A proline in a loop of an RNA ligase domain-containing protein is the landmark of this binding site, with acidic side chains along the same loop and on a nearby helix. The binder is a nanobody, and residues are numbered sequentially along each chain rather than by an antibody scheme. All structures and outcomes here are computational predictions, and none has been measured experimentally.

Target: MAVLEFKAWPKTPRLMKPMVVTEKIDGTNGCVVISRQQGWASPSHNFVTVPIENTADAYLVGAQSRKRMLPMGPRGMDDLSWQKEDNSGFARWVRENATELAETLGEGYHYGEWYGQKIQRGYGLSGRRFALFNVSRYADVVNDPTKDPIPGLETVPVLYEGEFDTRMVKYVYDDLMTNGSRAVPGYMNPEGVIVFHTASQQVYKYLGPDDRPKSVLQLQALPDGSALAEAA

Starting nanobody: EVQLVESGGGLVQPGGSLRLSCTASGMISSKYNMGWYRQAPGNQRELAATISSGGITYYADSVKGRFTISRDKNTVYLQMNSLKPEDTAVYYCHLKDKDKYLGRIDYWGQGTQVTVSS

That proline, the target's Pro145, starts out surrounded by the binder's Asn33, Thr50, Ser52 and Ile56, while CDR3 faces the target's Glu100, Glu103 and Asp148. Each mutant is built on the incumbent, the best design so far, and compared with it.

## Mutant 1

What does Asp97→Glu do in the binder's CDR3?

Result: The modelled interface improves, and this mutant becomes the incumbent. The mutation lengthens the side chain and keeps its charge. Both versions only graze the target's Pro149, so the contacts leave the gain unexplained.

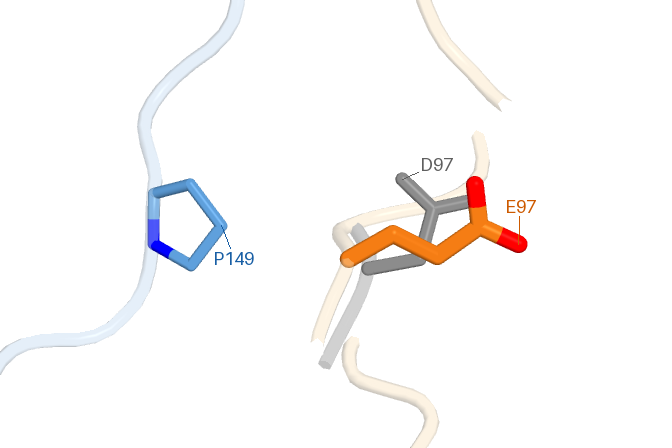
Asp97→Glu beside Pro149, with the old side chain gray, the new one orange and target residues blue. These views use one predicted model apiece and draw its polar contacts as dashes; the text counts only contacts that most of the models share.

## Mutant 2

How does Ile51→Met + Glu97→Met, in CDR2 and CDR3, fare?

Result: It comes out ahead in the prediction, and both methionines are carried forward. Binder position 51 still just brushes the target's Pro145, and position 97 its Pro149. Removing a negative charge near an acidic surface may help, but no new contact appears and neither mutation can be credited alone.

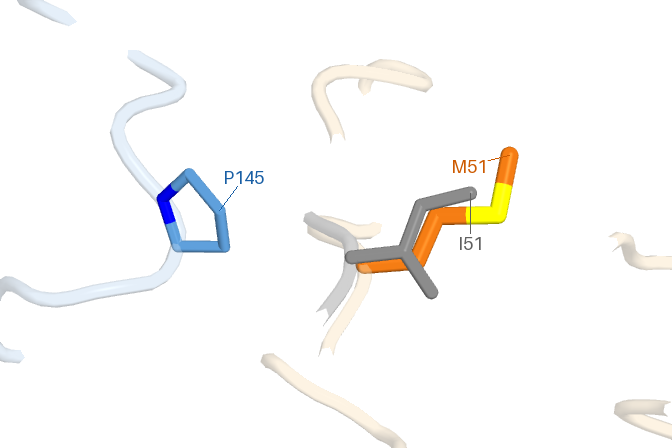
Ile51→Met near the target's Pro145.

## Mutant 3

What follows from Lys31→Asn + Tyr58→Leu, in CDR1 and CDR2?

Result: The modelled interface deteriorates, so the incumbent stays. The binder's Lys31 hydrogen-bonds to the target's Asn143 and the backbone of Val142 and Leu153. The shorter asparagine keeps the Leu153 bond and adds one to the Ile150 backbone, but loses the others and its packing against Pro151. Leu58 rests on the target's Pro145 instead of Thr146. New contacts elsewhere, including the binder's Ser30 bonding to the target's Gly152 backbone, evidently do not compensate. Either mutation could be responsible.

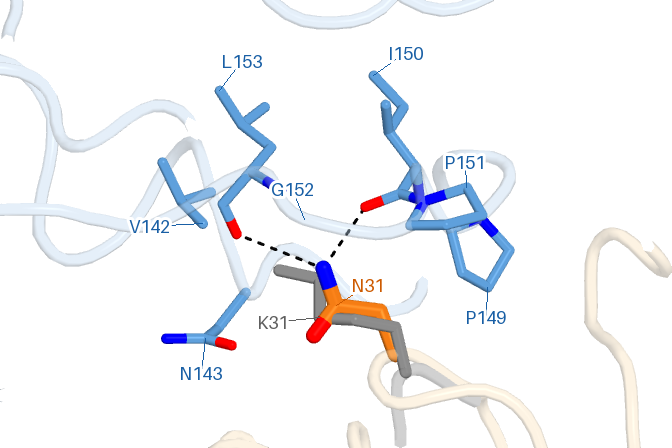
Lys31→Asn among the target's Val142, Asn143, Ile150, Pro151 and Leu153.

## Mutant 4

Where does Ile56→His + Arg104→Ala, in CDR2 and CDR3, leave the design?

Result: It falls behind in the prediction and is dropped. The binder's His56 still touches the target's Asn143 but no longer Pro145. Ala104 has no stable contact, whereas arginine forms salt bridges with the target's Glu100 and Asp148. Losing that charge pairing is a plausible cause, though this mutant cannot separate the two changes.

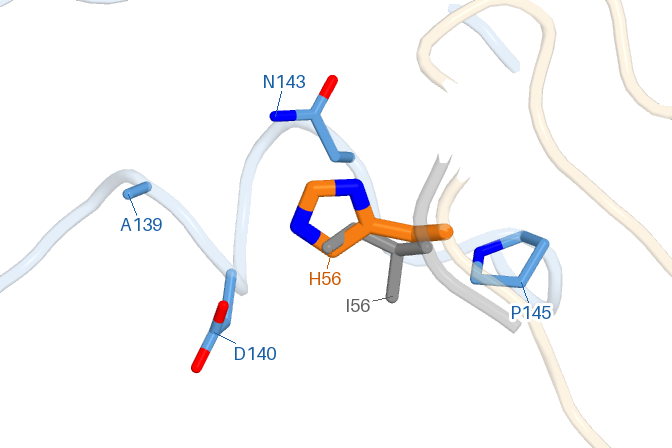
Ile56→His beside the target's Asp140, Asn143 and Pro145.

## Mutant 5

What happens with Ser52→Thr + Ile56→Leu, both in CDR2?

Result: The modelled interface deteriorates sharply, with no reliable placement of the nanobody, and the incumbent stands. The binder's Ser52 and Ile56 both lie against the target's Asn143 and Pro145, and the serine hydrogen-bonds to the Asn143 backbone. An added methyl group or shifted branching might spoil this close fit.

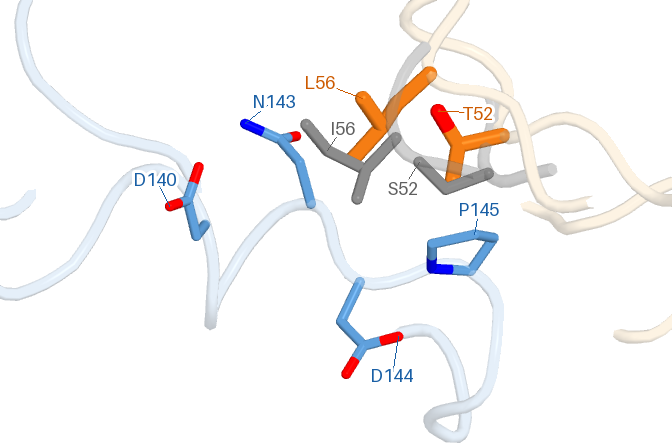
Ser52→Thr + Ile56→Leu along the target's Asn143, Asp144 and Pro145.

## Mutant 6

What is the effect of Asn33→Tyr + Lys98→Arg, in CDR1 and CDR3?

Result: This pair lands far behind in the prediction, lacks a trustworthy binding geometry and is discarded. In the incumbent, the binder's Asn33 hydrogen-bonds to the backbone of the target's Pro145 and Lys147. The binder's Lys98 bonds to the target's Asn97 and Glu96 backbone and pairs with Glu100. Both replacements are bulkier, so either could disrupt these networks, even though arginine preserves the charge.

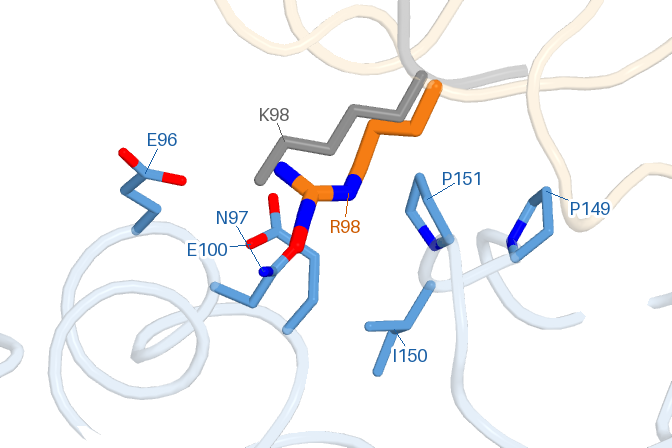
Lys98→Arg facing the target's Glu96, Asn97, Glu100 and Pro151.

## Mutant 7

How does Lys98→Val in CDR3 compare?

Result: The modelled interface deteriorates, and lysine is retained. Valine nestles against the target's Pro149 and Pro151 but can make neither lysine's hydrogen bonds nor its salt bridge to Glu100. The binder's Arg104 picks up bonds to the target's Asn97 and Pro149 backbone while losing its salt bridge to Asp148. Hydrophobic contact seems a poor substitute for lysine's charged tip.

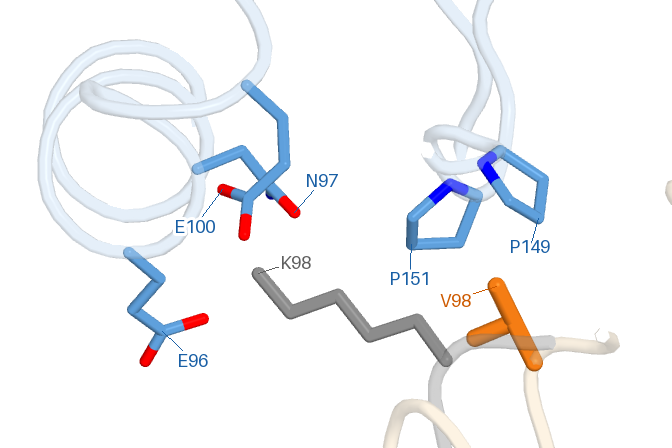
Lys98→Val near the target's Asn97, Glu100, Pro149 and Pro151.

## Mutant 8

What does Thr50→Val do in CDR2?

Result: The prediction is essentially level, and the incumbent keeps its threonine. The two side chains have nearly the same shape, and both sit against the target's Pro145. The hydroxyl therefore appears dispensable.

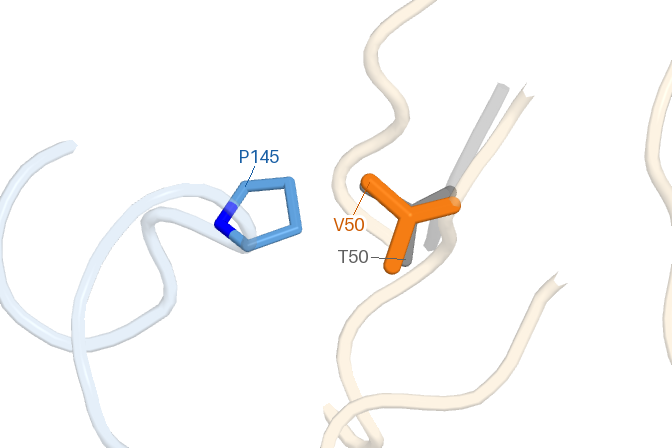
Thr50→Val against the target's Pro145.

## Mutant 9

And Thr50→His, at the same binder position?

Result: Histidine comes out far behind in the prediction, with no dependable docking arrangement, and is set aside. Since threonine and valine both fit against the target's Pro145, the likely problem is a ring too large for the space.

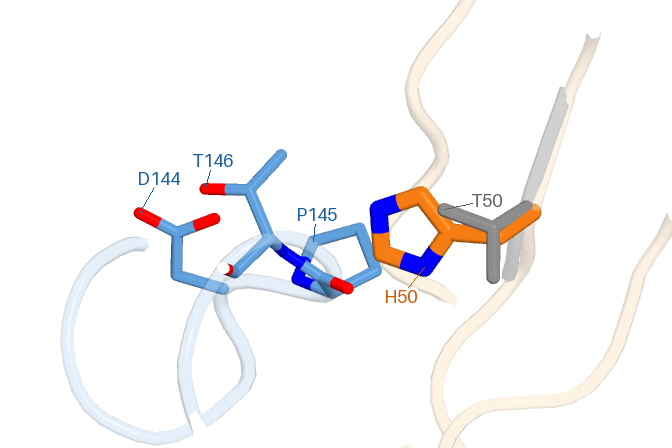
Thr50→His laid onto the incumbent's pose, beside the target's Asp144, Pro145 and Thr146.

## Mutant 10

What comes of Ile56→Asn in CDR2?

Result: The modelled interface improves, making this the new incumbent. The binder's Asn56 gives up isoleucine's contact with the target's Pro145, stays against Asn143 and gains a hydrogen bond to Asp140. Its amide can donate to a carboxylate, which probably outweighs both the lost packing and the binder's Asn33 slipping off the target's Pro149.

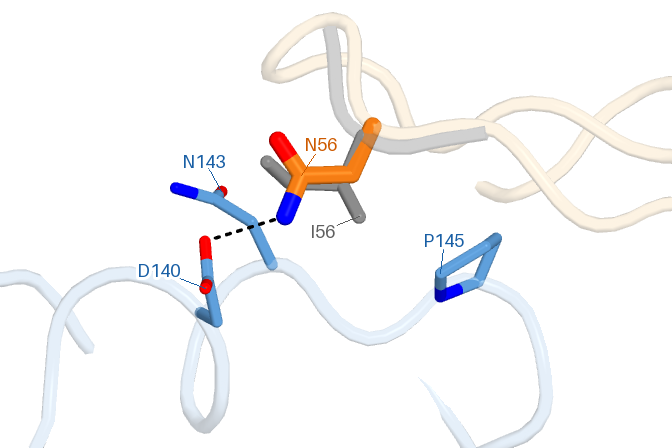
Ile56→Asn with the target's Asp140, Asn143 and Pro145.

## Mutant 11

How does Tyr58→Ile in CDR2 turn out?

Result: The modelled interface deteriorates greatly, so tyrosine stays. Isoleucine keeps contact with the target's Thr146 and even adds Pro145, so the contacts alone do not account for the drop. A broad aromatic ring may support the loop in a way that a branched aliphatic chain cannot.

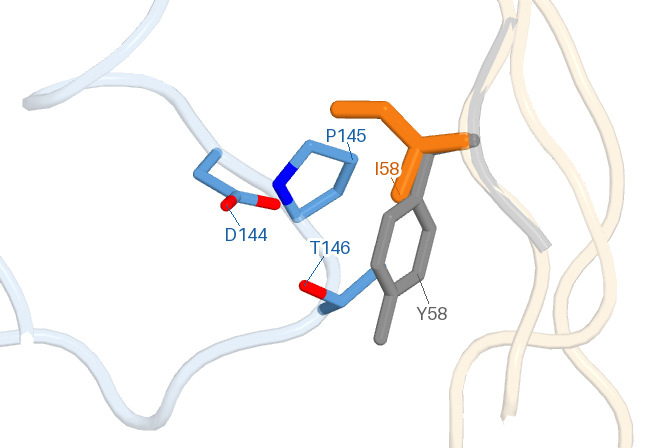
Tyr58→Ile near the target's Pro145 and Thr146, with the old binder laid onto the new pose.

## Mutant 12

What about Asn33→Tyr + Tyr58→Val, in CDR1 and CDR2?

Result: The mutant trails far behind in the prediction, yields no credible pose and is rejected. It removes both the binder amide that bonds to the target's Pro145 and Lys147 backbone and the ring that rests on Thr146. Both mutants carrying Tyr33 lose their pose, which casts suspicion on it, but neither tests it alone.

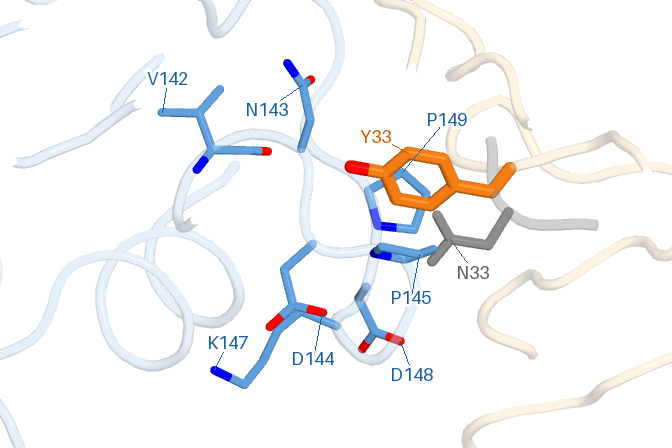
Asn33→Tyr by the target's Pro145, Lys147 and Pro149.

## Mutant 13

How does Lys31→Arg + Gly54→Ser, in CDR1 and CDR2, perform?

Result: It comes out behind in the prediction, leaving the incumbent in place. The binder's Arg31 keeps lysine's contacts and adds a hydrogen bond to the target's Ile150 backbone. Ser54 bonds to the target's Asn143, which glycine only skims. However, the binder's Ser52 stops packing against Asn143, and Asn56 loses its bond to Asp140. The new bonds may come at the expense of better ones, though the blame cannot be divided.

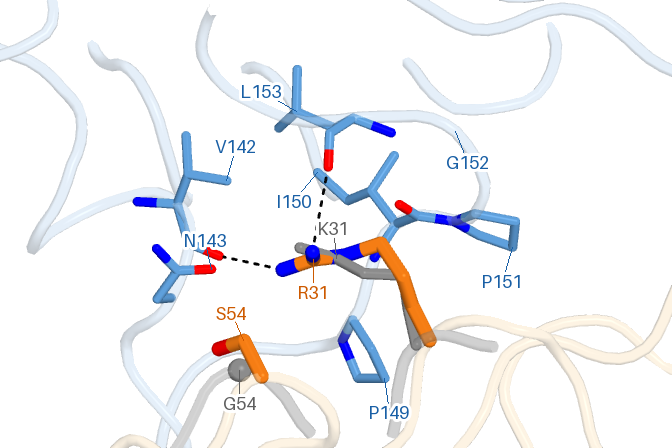
Lys31→Arg + Gly54→Ser around the target's Val142, Asn143, Ile150 and Leu153.

## Mutant 14

What does Arg104→Ala in CDR3 do by itself?

Result: The modelled interface deteriorates, and arginine is kept. Its salt bridges to the target's Glu100, Glu103 and Asp148 vanish, leaving alanine in only faint contact with Asp148. This supports the idea that losing arginine contributes to mutant 4's setback.

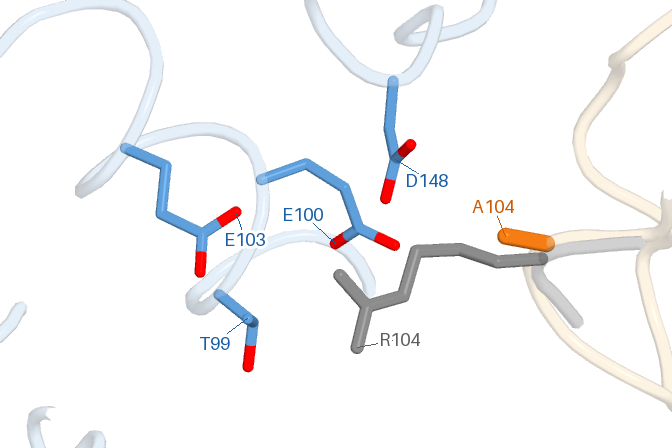
Arg104→Ala opposite the target's Glu100, Glu103 and Asp148.

## The final design

The best design is mutant 10, which carries Ile51→Met + Ile56→Asn + Asp97→Met relative to the start. It comes out far ahead of the starting nanobody in the prediction, with a confidently modelled interface.

Final nanobody: EVQLVESGGGLVQPGGSLRLSCTASGMISSKYNMGWYRQAPGNQRELAATMSSGGNTYYADSVKGRFTISRDKNTVYLQMNSLKPEDTAVYYCHLKMKDKYLGRIDYWGQGTQVTVSS

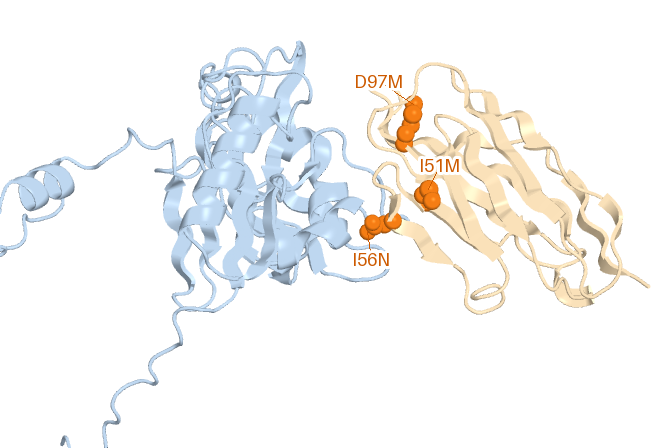
The final complex, with the target pale blue, the binder pale orange and the changed side chains as orange spheres.

## What the target wants

The predictions favor long, positively charged binder side chains opposite the acidic patch. Lys98 pairs with the target's Glu100, and Arg104 with Glu100, Glu103 and Asp148. The binder's Lys96, never varied, also pairs with Asp148.

Along the target's Pro145 loop, they favor a compact threonine or valine at binder position 50, tyrosine at 58 and an asparagine at 56 to reach Asp140. The binder's Lys31, Asn33 and Ser52 hydrogen-bond to the target's backbone and seem best kept, although they are altered only in double mutants. The methionines at 51 and 97 help as a pair, for unclear reasons.

The models argue against bulk next to Pro145, an aliphatic replacement for the binder's Tyr58, and short nonpolar residues in place of its Lys98 or Arg104. Extra contacts alone do not assure stronger predicted binding, especially when they displace existing ones.